Engineer: The target is a galectin from Myrmicinae, possibly a single domain of it: MTVDIGSKFRVGARLFIAGRLKLLPHSFYVNLQKGKAIYPHPVIPLHLNPRFLYGTSAPYVVMNCWNNGVWSHEERHQGHLSWMPGRDFLLTIRCEYEGYTIWLGNKMIGEFKHRLQSSIADTLRISGDVVLYQLSMSYA

The starting design is a 64-residue minibinder: MEEMIIIVMSKNPLIRKSQKPLIEKVRRIMKKKPGFTEKIVDYKDYTLRIFEADGEDLLDEIFK

Modelled complex:
């Protein structure tokens, strides 16, 4: 799913993603990106990639950015995550001054310092093993 | 402050009917605010209903 958000996801903005994990998920991702392209990769200030690997290991979250044709240094969060296959979730991304904070329900599950200016992203892309119900965003 | 709500429109008629109360509530609340827009956008594999309006705490009012 790809949505034009017009460079509005700047400091102070919040994105709420309501959906459900498929019953046997591998992964999904959320991109804050410049433009609608898939390949070659556009500039991606935030790539957020929850991984479930068909339940073969504990879930974890990978975060990175894409610029100048390469992935940057990967950050992982492997703490206790309350993702449940086949269950509804509320995933929140907050654009803070120093970086993005990632929330699952009421618990912060990760953070990612800005490596690219957040206003570069004008497009939201979500793909993978989810059924999306609703997206909500507040911005200044 | 600007707020946006995007509802992913189901292709299943029964589920689409069940989405109607939320759509009507969102429209009712946001329609009264400055800058209100509502649009339907068709993509290859999905259809979106997109609401925008200027306001404060509209999301809290709609989803409380």
């Amino acid at each position: 799913m790809t949505v034009d958000i017009g460079s509005k996801f700047r400091v102070g903005a919040r994105l709420f993603i309501a959906g459900r994990l498929k019953l046997l998920p591998h992964s999904f991702y959320v991109n804050l990106q410049k433009g609608k392209a898939i390949y070659p990769h556009p500039v991606i200030p935030l790539h957020l990639n929850p991984r479930f690997l068909y339940g073969t290991s504990a879930p974890y979250v990978v975060m990175n950015c894409w610029n100048n044709g390469v992935w940057s240094h990967e950050e992982r969060h492997q703490g206790h995550l309350s993702w449940m296959p086949g269950r509804d979730f509320l995933l929140t991304i907050r654009c803070e001054y120093e970086g993005y904070t990632i929330w699952l329900g009421n618990k912060m599950i990760g953070e990612f310092k800005h490596r690219l200016q957040s206003s570069i992203a004008d497009t939201l892309r979500i793909s993978g093993d989810v059924v999306l119900y609703q997206l909500s965003m507040s911005y200044a | 402050m600007e707020e946006m709500i995007i509802i992913v429109m189901s292709k299943n008629p029964l589920i689409r009917k069940s989405q109607k109360p939320l759509i009507e509530k969102v429209r009712r609340i946001m329609k009264k605010k400055p800058g209100f827009t509502e649009k339907i956008v068709d993509y290859k594999d999905y259809t979106l209903r997109i609401f925008e309006a200027d306001g404060e705490d509209l999301l809290d009012e709609i989803f409380k």

Analyst: All structures and binding outcomes here are computed predictions, not measurements.

Engineer: After E3A in its first strand, how well does the binder bind?

Analyst: Far better, by prediction, so E3A is carried forward. Glutamate rests against target S138, whereas alanine only grazes M137 and S138, and binder L59 gains contact with both. Removing a long, charged side chain may let this region settle more easily.

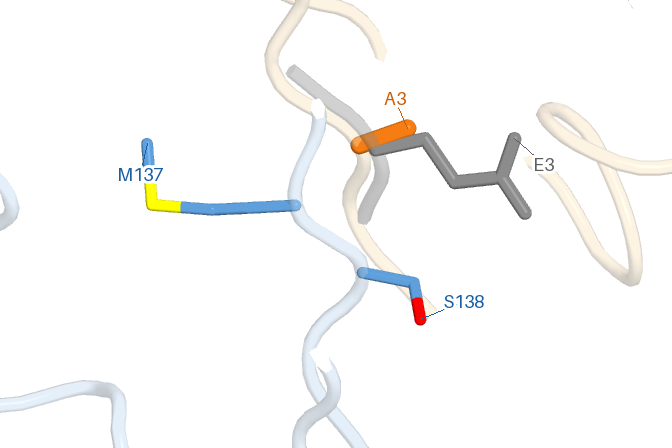
E3A beside target M137 and S138, with the old side chain gray, the new one orange and target residues blue. Only one of the repeated predictions is pictured each time, with dashes for its possible hydrogen bonds; the text goes by what most predictions agree on, which may be fewer bonds.

Engineer: Does the binder attach better after L22I, in its first helix?

Analyst: No, it is predicted to attach about as before, so leucine stays. Both isomers only brush target Q134, which suggests their branching has little to act on.

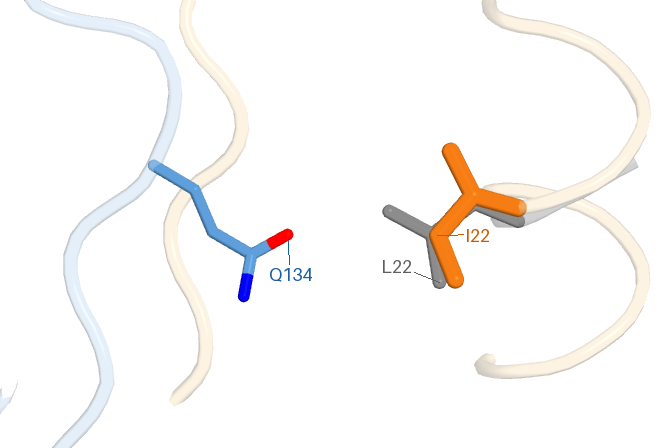
L22I with target Q134.

Engineer: Does I7F, in the first strand, make the binder stickier?

Analyst: No, it is modelled as about equally sticky, and isoleucine remains. A faint contact with target Y133 gives way to a ring lying against Q134, which binder I5 now meets too. The extra packing brings no evident benefit.

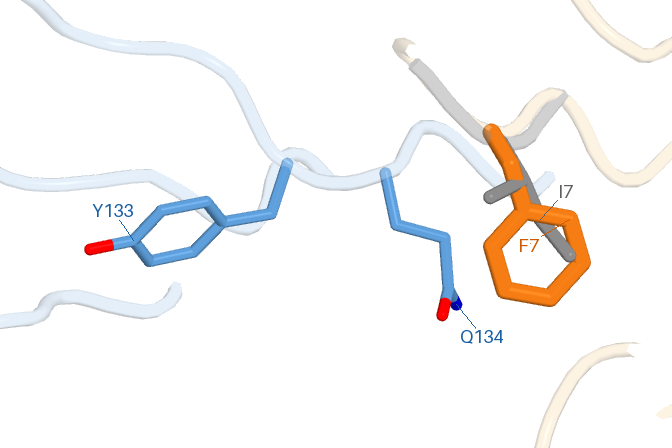
I7F with target Y133 and Q134.

Engineer: Is M1L, at the binder's N-terminus, a favourable change?

Analyst: The prediction is neutral, so it is not kept. Methionine skims target S138 and Y139, while leucine sits against A140. Binder E52 also gains a salt bridge to target K8 and a hydrogen bond to Y139, yet these additions leave the outcome unchanged.

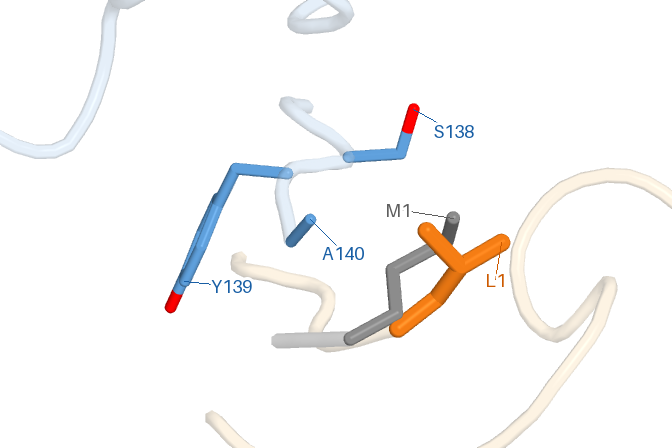
Binder M1L with target S138, Y139 and A140.

Engineer: How well does the binder bind with L59F in its second helix?

Analyst: Far less well than the best design so far, the prediction says, so leucine stays. Leucine lies across target F16, S136, M137 and S138; phenylalanine keeps only the first two. The rigid, bulky ring probably fits this patch poorly, and a new salt bridge from binder E52 to target K8 does not compensate.

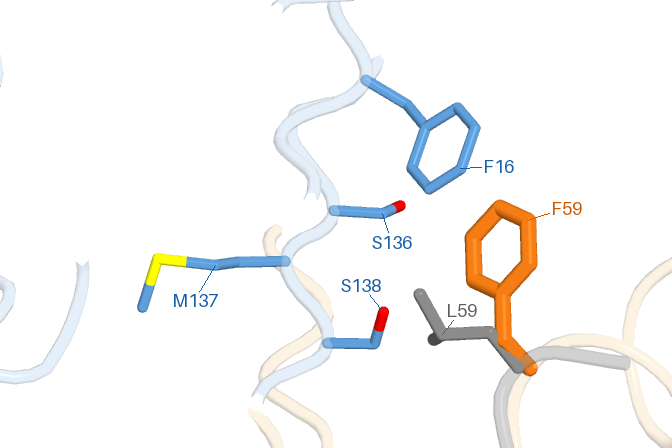
L59F with target F16, S136, M137 and S138.

Engineer: Does L48V, in the third strand, help the binder attach?

Analyst: No, predicted attachment is about as before, and leucine is retained. The shorter valine nearly loses touch with target M1, while binder E2 gains a hydrogen bond to target Y139. Either the packing matters little or the changes offset each other.

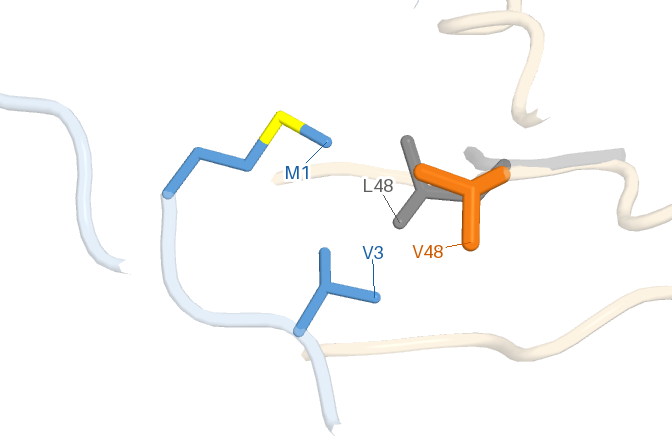
L48V with target M1 and V3.

Engineer: Is the binder stickier with A3V?

Analyst: No, about equally sticky in the prediction, so alanine stays. Both residues lightly touch target M137 and S138. Binder L59 loses its packing against that pair at no clear cost, suggesting that E3A helps more by removing glutamate than by adding those contacts.

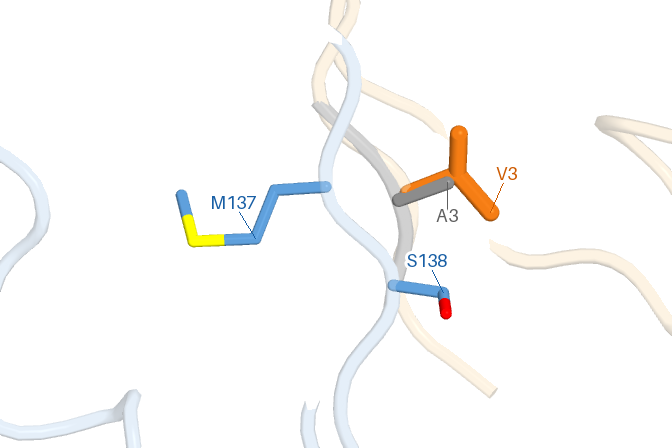
A3V with target M137 and S138.

Engineer: Is M4H, in the binder's first strand, favourable for binding?

Analyst: No, it is predicted to be strongly unfavourable and is dropped. Histidine keeps the backbone hydrogen bond and packing with target M137 and also reaches Y139, but binder I6 loses its packing against target L135. A stiff polar ring may fit here less readily than a flexible chain.

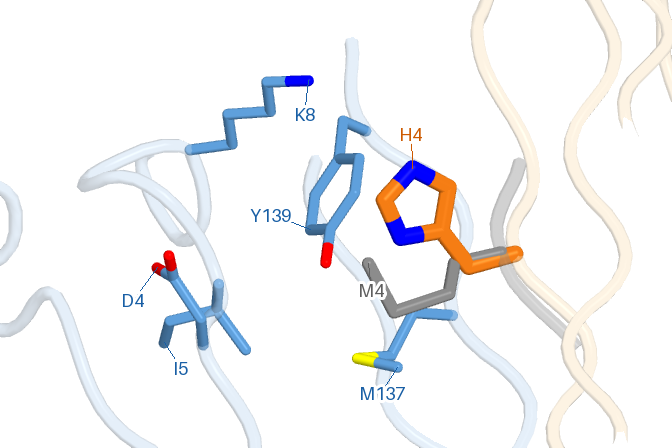
M4H with target D4, I5, K8, M137 and Y139.

Engineer: After Y46F in the third strand, how well does the binder bind?

Analyst: Less well, as computed, so tyrosine remains. Either ring lies against target M1. The variant even adds contact between binder M4 and target I5, and a hydrogen bond from binder Y43 to the target T2 backbone. The contacts do not explain the decline, though the missing hydroxyl suggests a polar group is useful here.

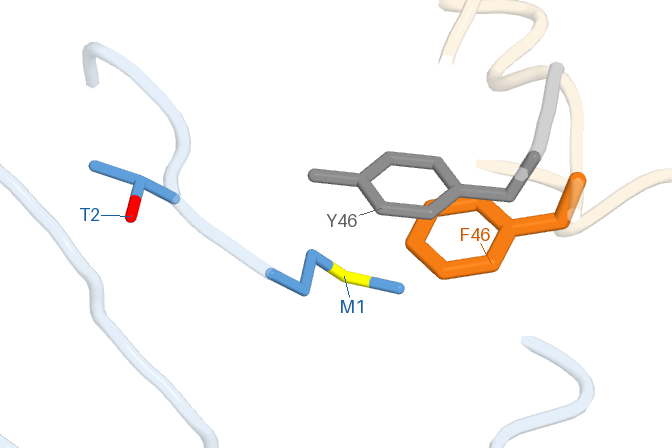
Y46F with target M1 and T2.

Engineer: Does the binder attach better with M4P?

Analyst: No, it is expected to attach far less well, and methionine stays. The variant cannot be placed reliably on the target, so its contacts are unknown. Methionine pairs backbone to backbone with target M137. Proline lacks an amide hydrogen and constrains the backbone, so it probably disrupts that strand pairing.

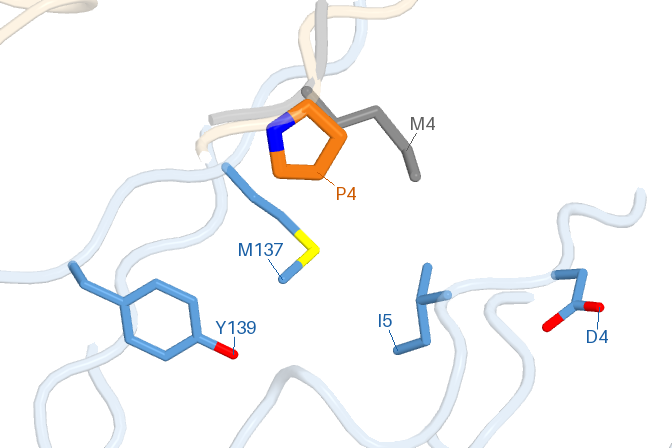
M4P with target D4, I5, M137 and Y139.

Engineer: Does M4E make the binder stickier?

Analyst: No, it is modelled as about equally sticky and is not adopted. Glutamate preserves the backbone bond and packing with target M137, perhaps because it is flexible like methionine. Binder I5 gains contact with target Q134, and binder I6 shifts its packing from target L135 to M137. Losing the L135 contact therefore seems insufficient to explain the histidine result.

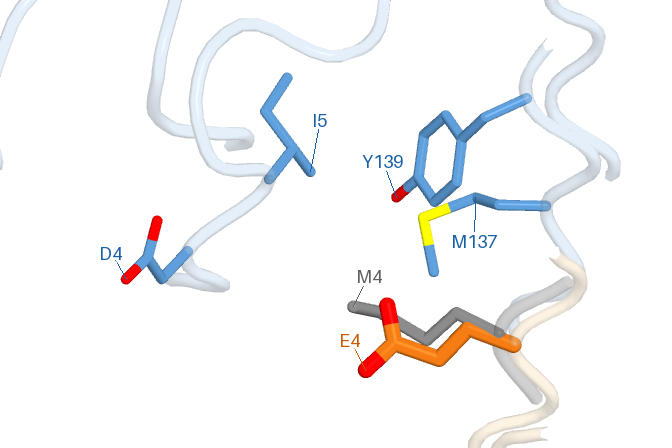
M4E with target D4, I5, M137 and Y139.

Engineer: Is Y46H a favourable replacement in the binder?

Analyst: It is predicted to be neither favourable nor harmful, so tyrosine is kept. Histidine still rests on target M1, and binder E2 gains a hydrogen bond to target Y139. Set beside phenylalanine, this suggests the position prefers a ring capable of hydrogen bonding.

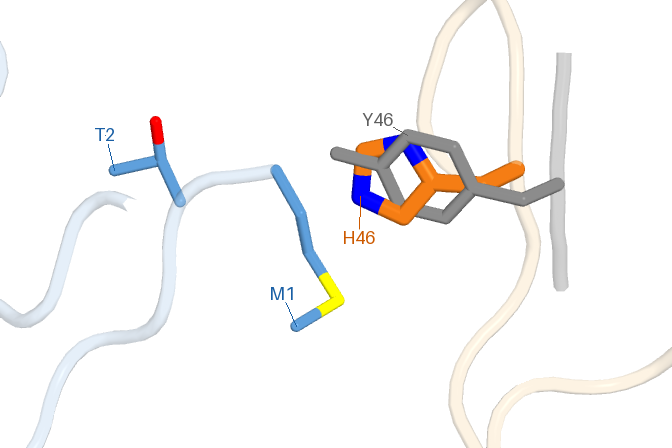
Y46H with target M1 and T2.

Engineer: How well does the binder bind after L59I?

Analyst: Better, by prediction, and L59I joins E3A in the best design so far. Isoleucine covers the same target residues as leucine: F16, S136, M137 and S138. The contacts alone do not explain the gain, but branching nearer the backbone may give a snugger fit without extra bulk.

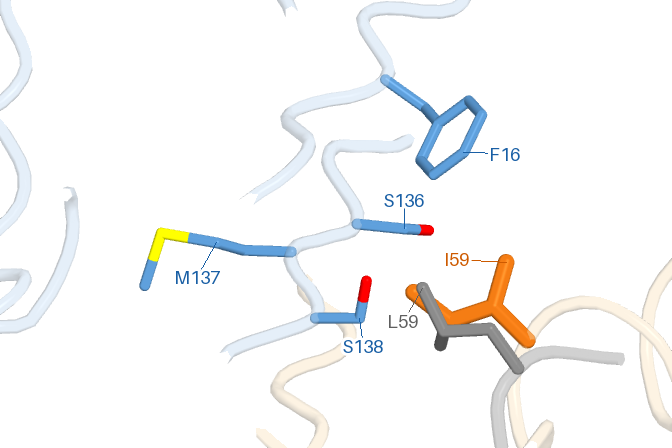
L59I with target F16, S136, M137 and S138.

Engineer: Does the binder attach better after E2A, in its first strand?

Analyst: Yes, it is predicted to attach better, so E2A is carried forward too. Alanine gives up the salt bridge to target K8 but retains the backbone hydrogen bond and packing with Y139. The bridge may not repay the cost of immobilising glutamate and stripping water from it.

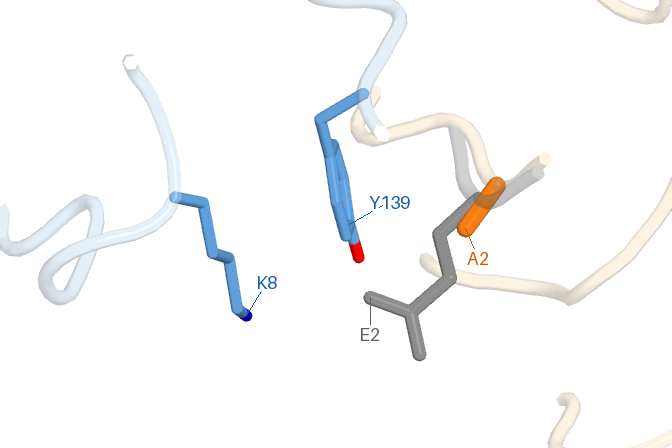
E2A with target K8 and Y139.

Engineer: Does M1A in the binder make it stickier?

Analyst: No, computed stickiness is about equal, and methionine stays. In the best design so far it lies along target S138, Y139 and A140, whereas alanine only grazes the latter two. This terminal packing apparently contributes little.

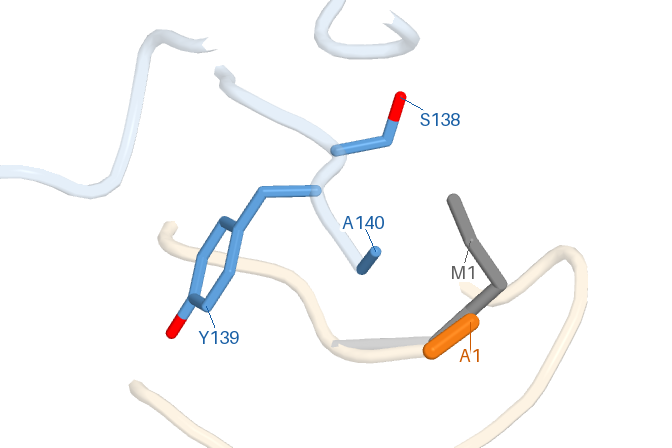
Binder M1A with target S138, Y139 and A140.

Engineer: Is F63Y, in the binder's second helix, favourable?

Analyst: It is neutral in the prediction, so phenylalanine remains. Its packing against target Q134 becomes a light touch on Q134 and S136 with tyrosine. Binder L22 now meets Q134 more fully, possibly making up the difference.

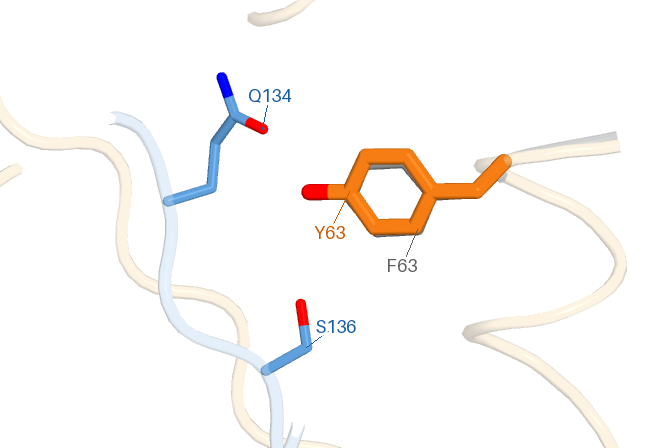
F63Y with target Q134 and S136.

Engineer: With M1L added to the best design so far, how well does the binder bind?

Analyst: About as well as before, the prediction says, so it is again left out. Leucine holds on to target A140 but loses methionine's contacts with S138 and Y139, another sign that this position is tolerant.

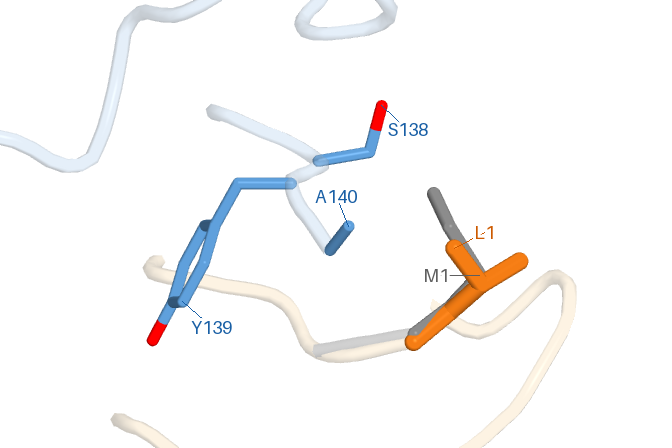
Binder M1L with target S138, Y139 and A140.

Engineer: Which design is best overall?

Analyst: The one carrying E2A, E3A and L59I, predicted to bind far better than the start: MAAMIIIVMSKNPLIRKSQKPLIEKVRRIMKKKPGFTEKIVDYKDYTLRIFEADGEDLIDEIFK

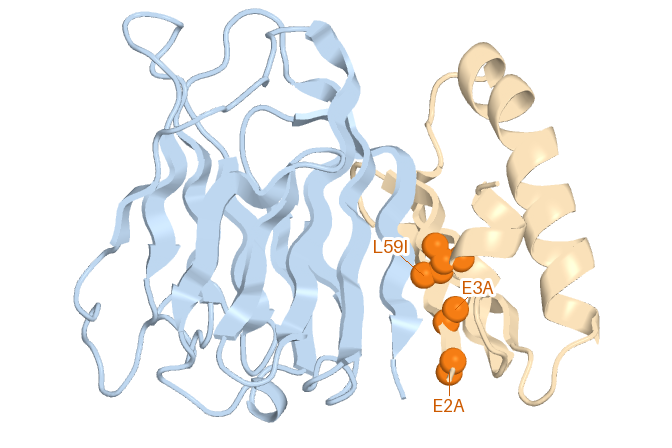
The whole final complex, with the target pale blue, the binder pale orange and side chains that differ from the start as orange spheres.

Engineer: What does this target want from a binder?

Analyst: The predictions favour a paired strand, with binder A2, M4, I6 and V8 hydrogen bonding to the backbone of target Y139, M137, L135 and Y133, respectively. Nonpolar side chains add packing: M4 against target I5 and M137, I6 against V3 and L135, and V8 against M1, L132 and Y133.

On the binder, they favour small, uncharged residues over glutamate at positions 2 and 3, and a flexible chain at 4. Position 46 does best with a polar ring; in the final design its tyrosine rests on target M1 and hydrogen bonds to the T2 backbone. Isoleucine is preferred at binder position 59, across target F16 and S136 through S138.

They argue against proline or histidine at binder position 4 and phenylalanine at 46 or 59. Extra contacts or salt bridges alone do not reliably improve predicted binding.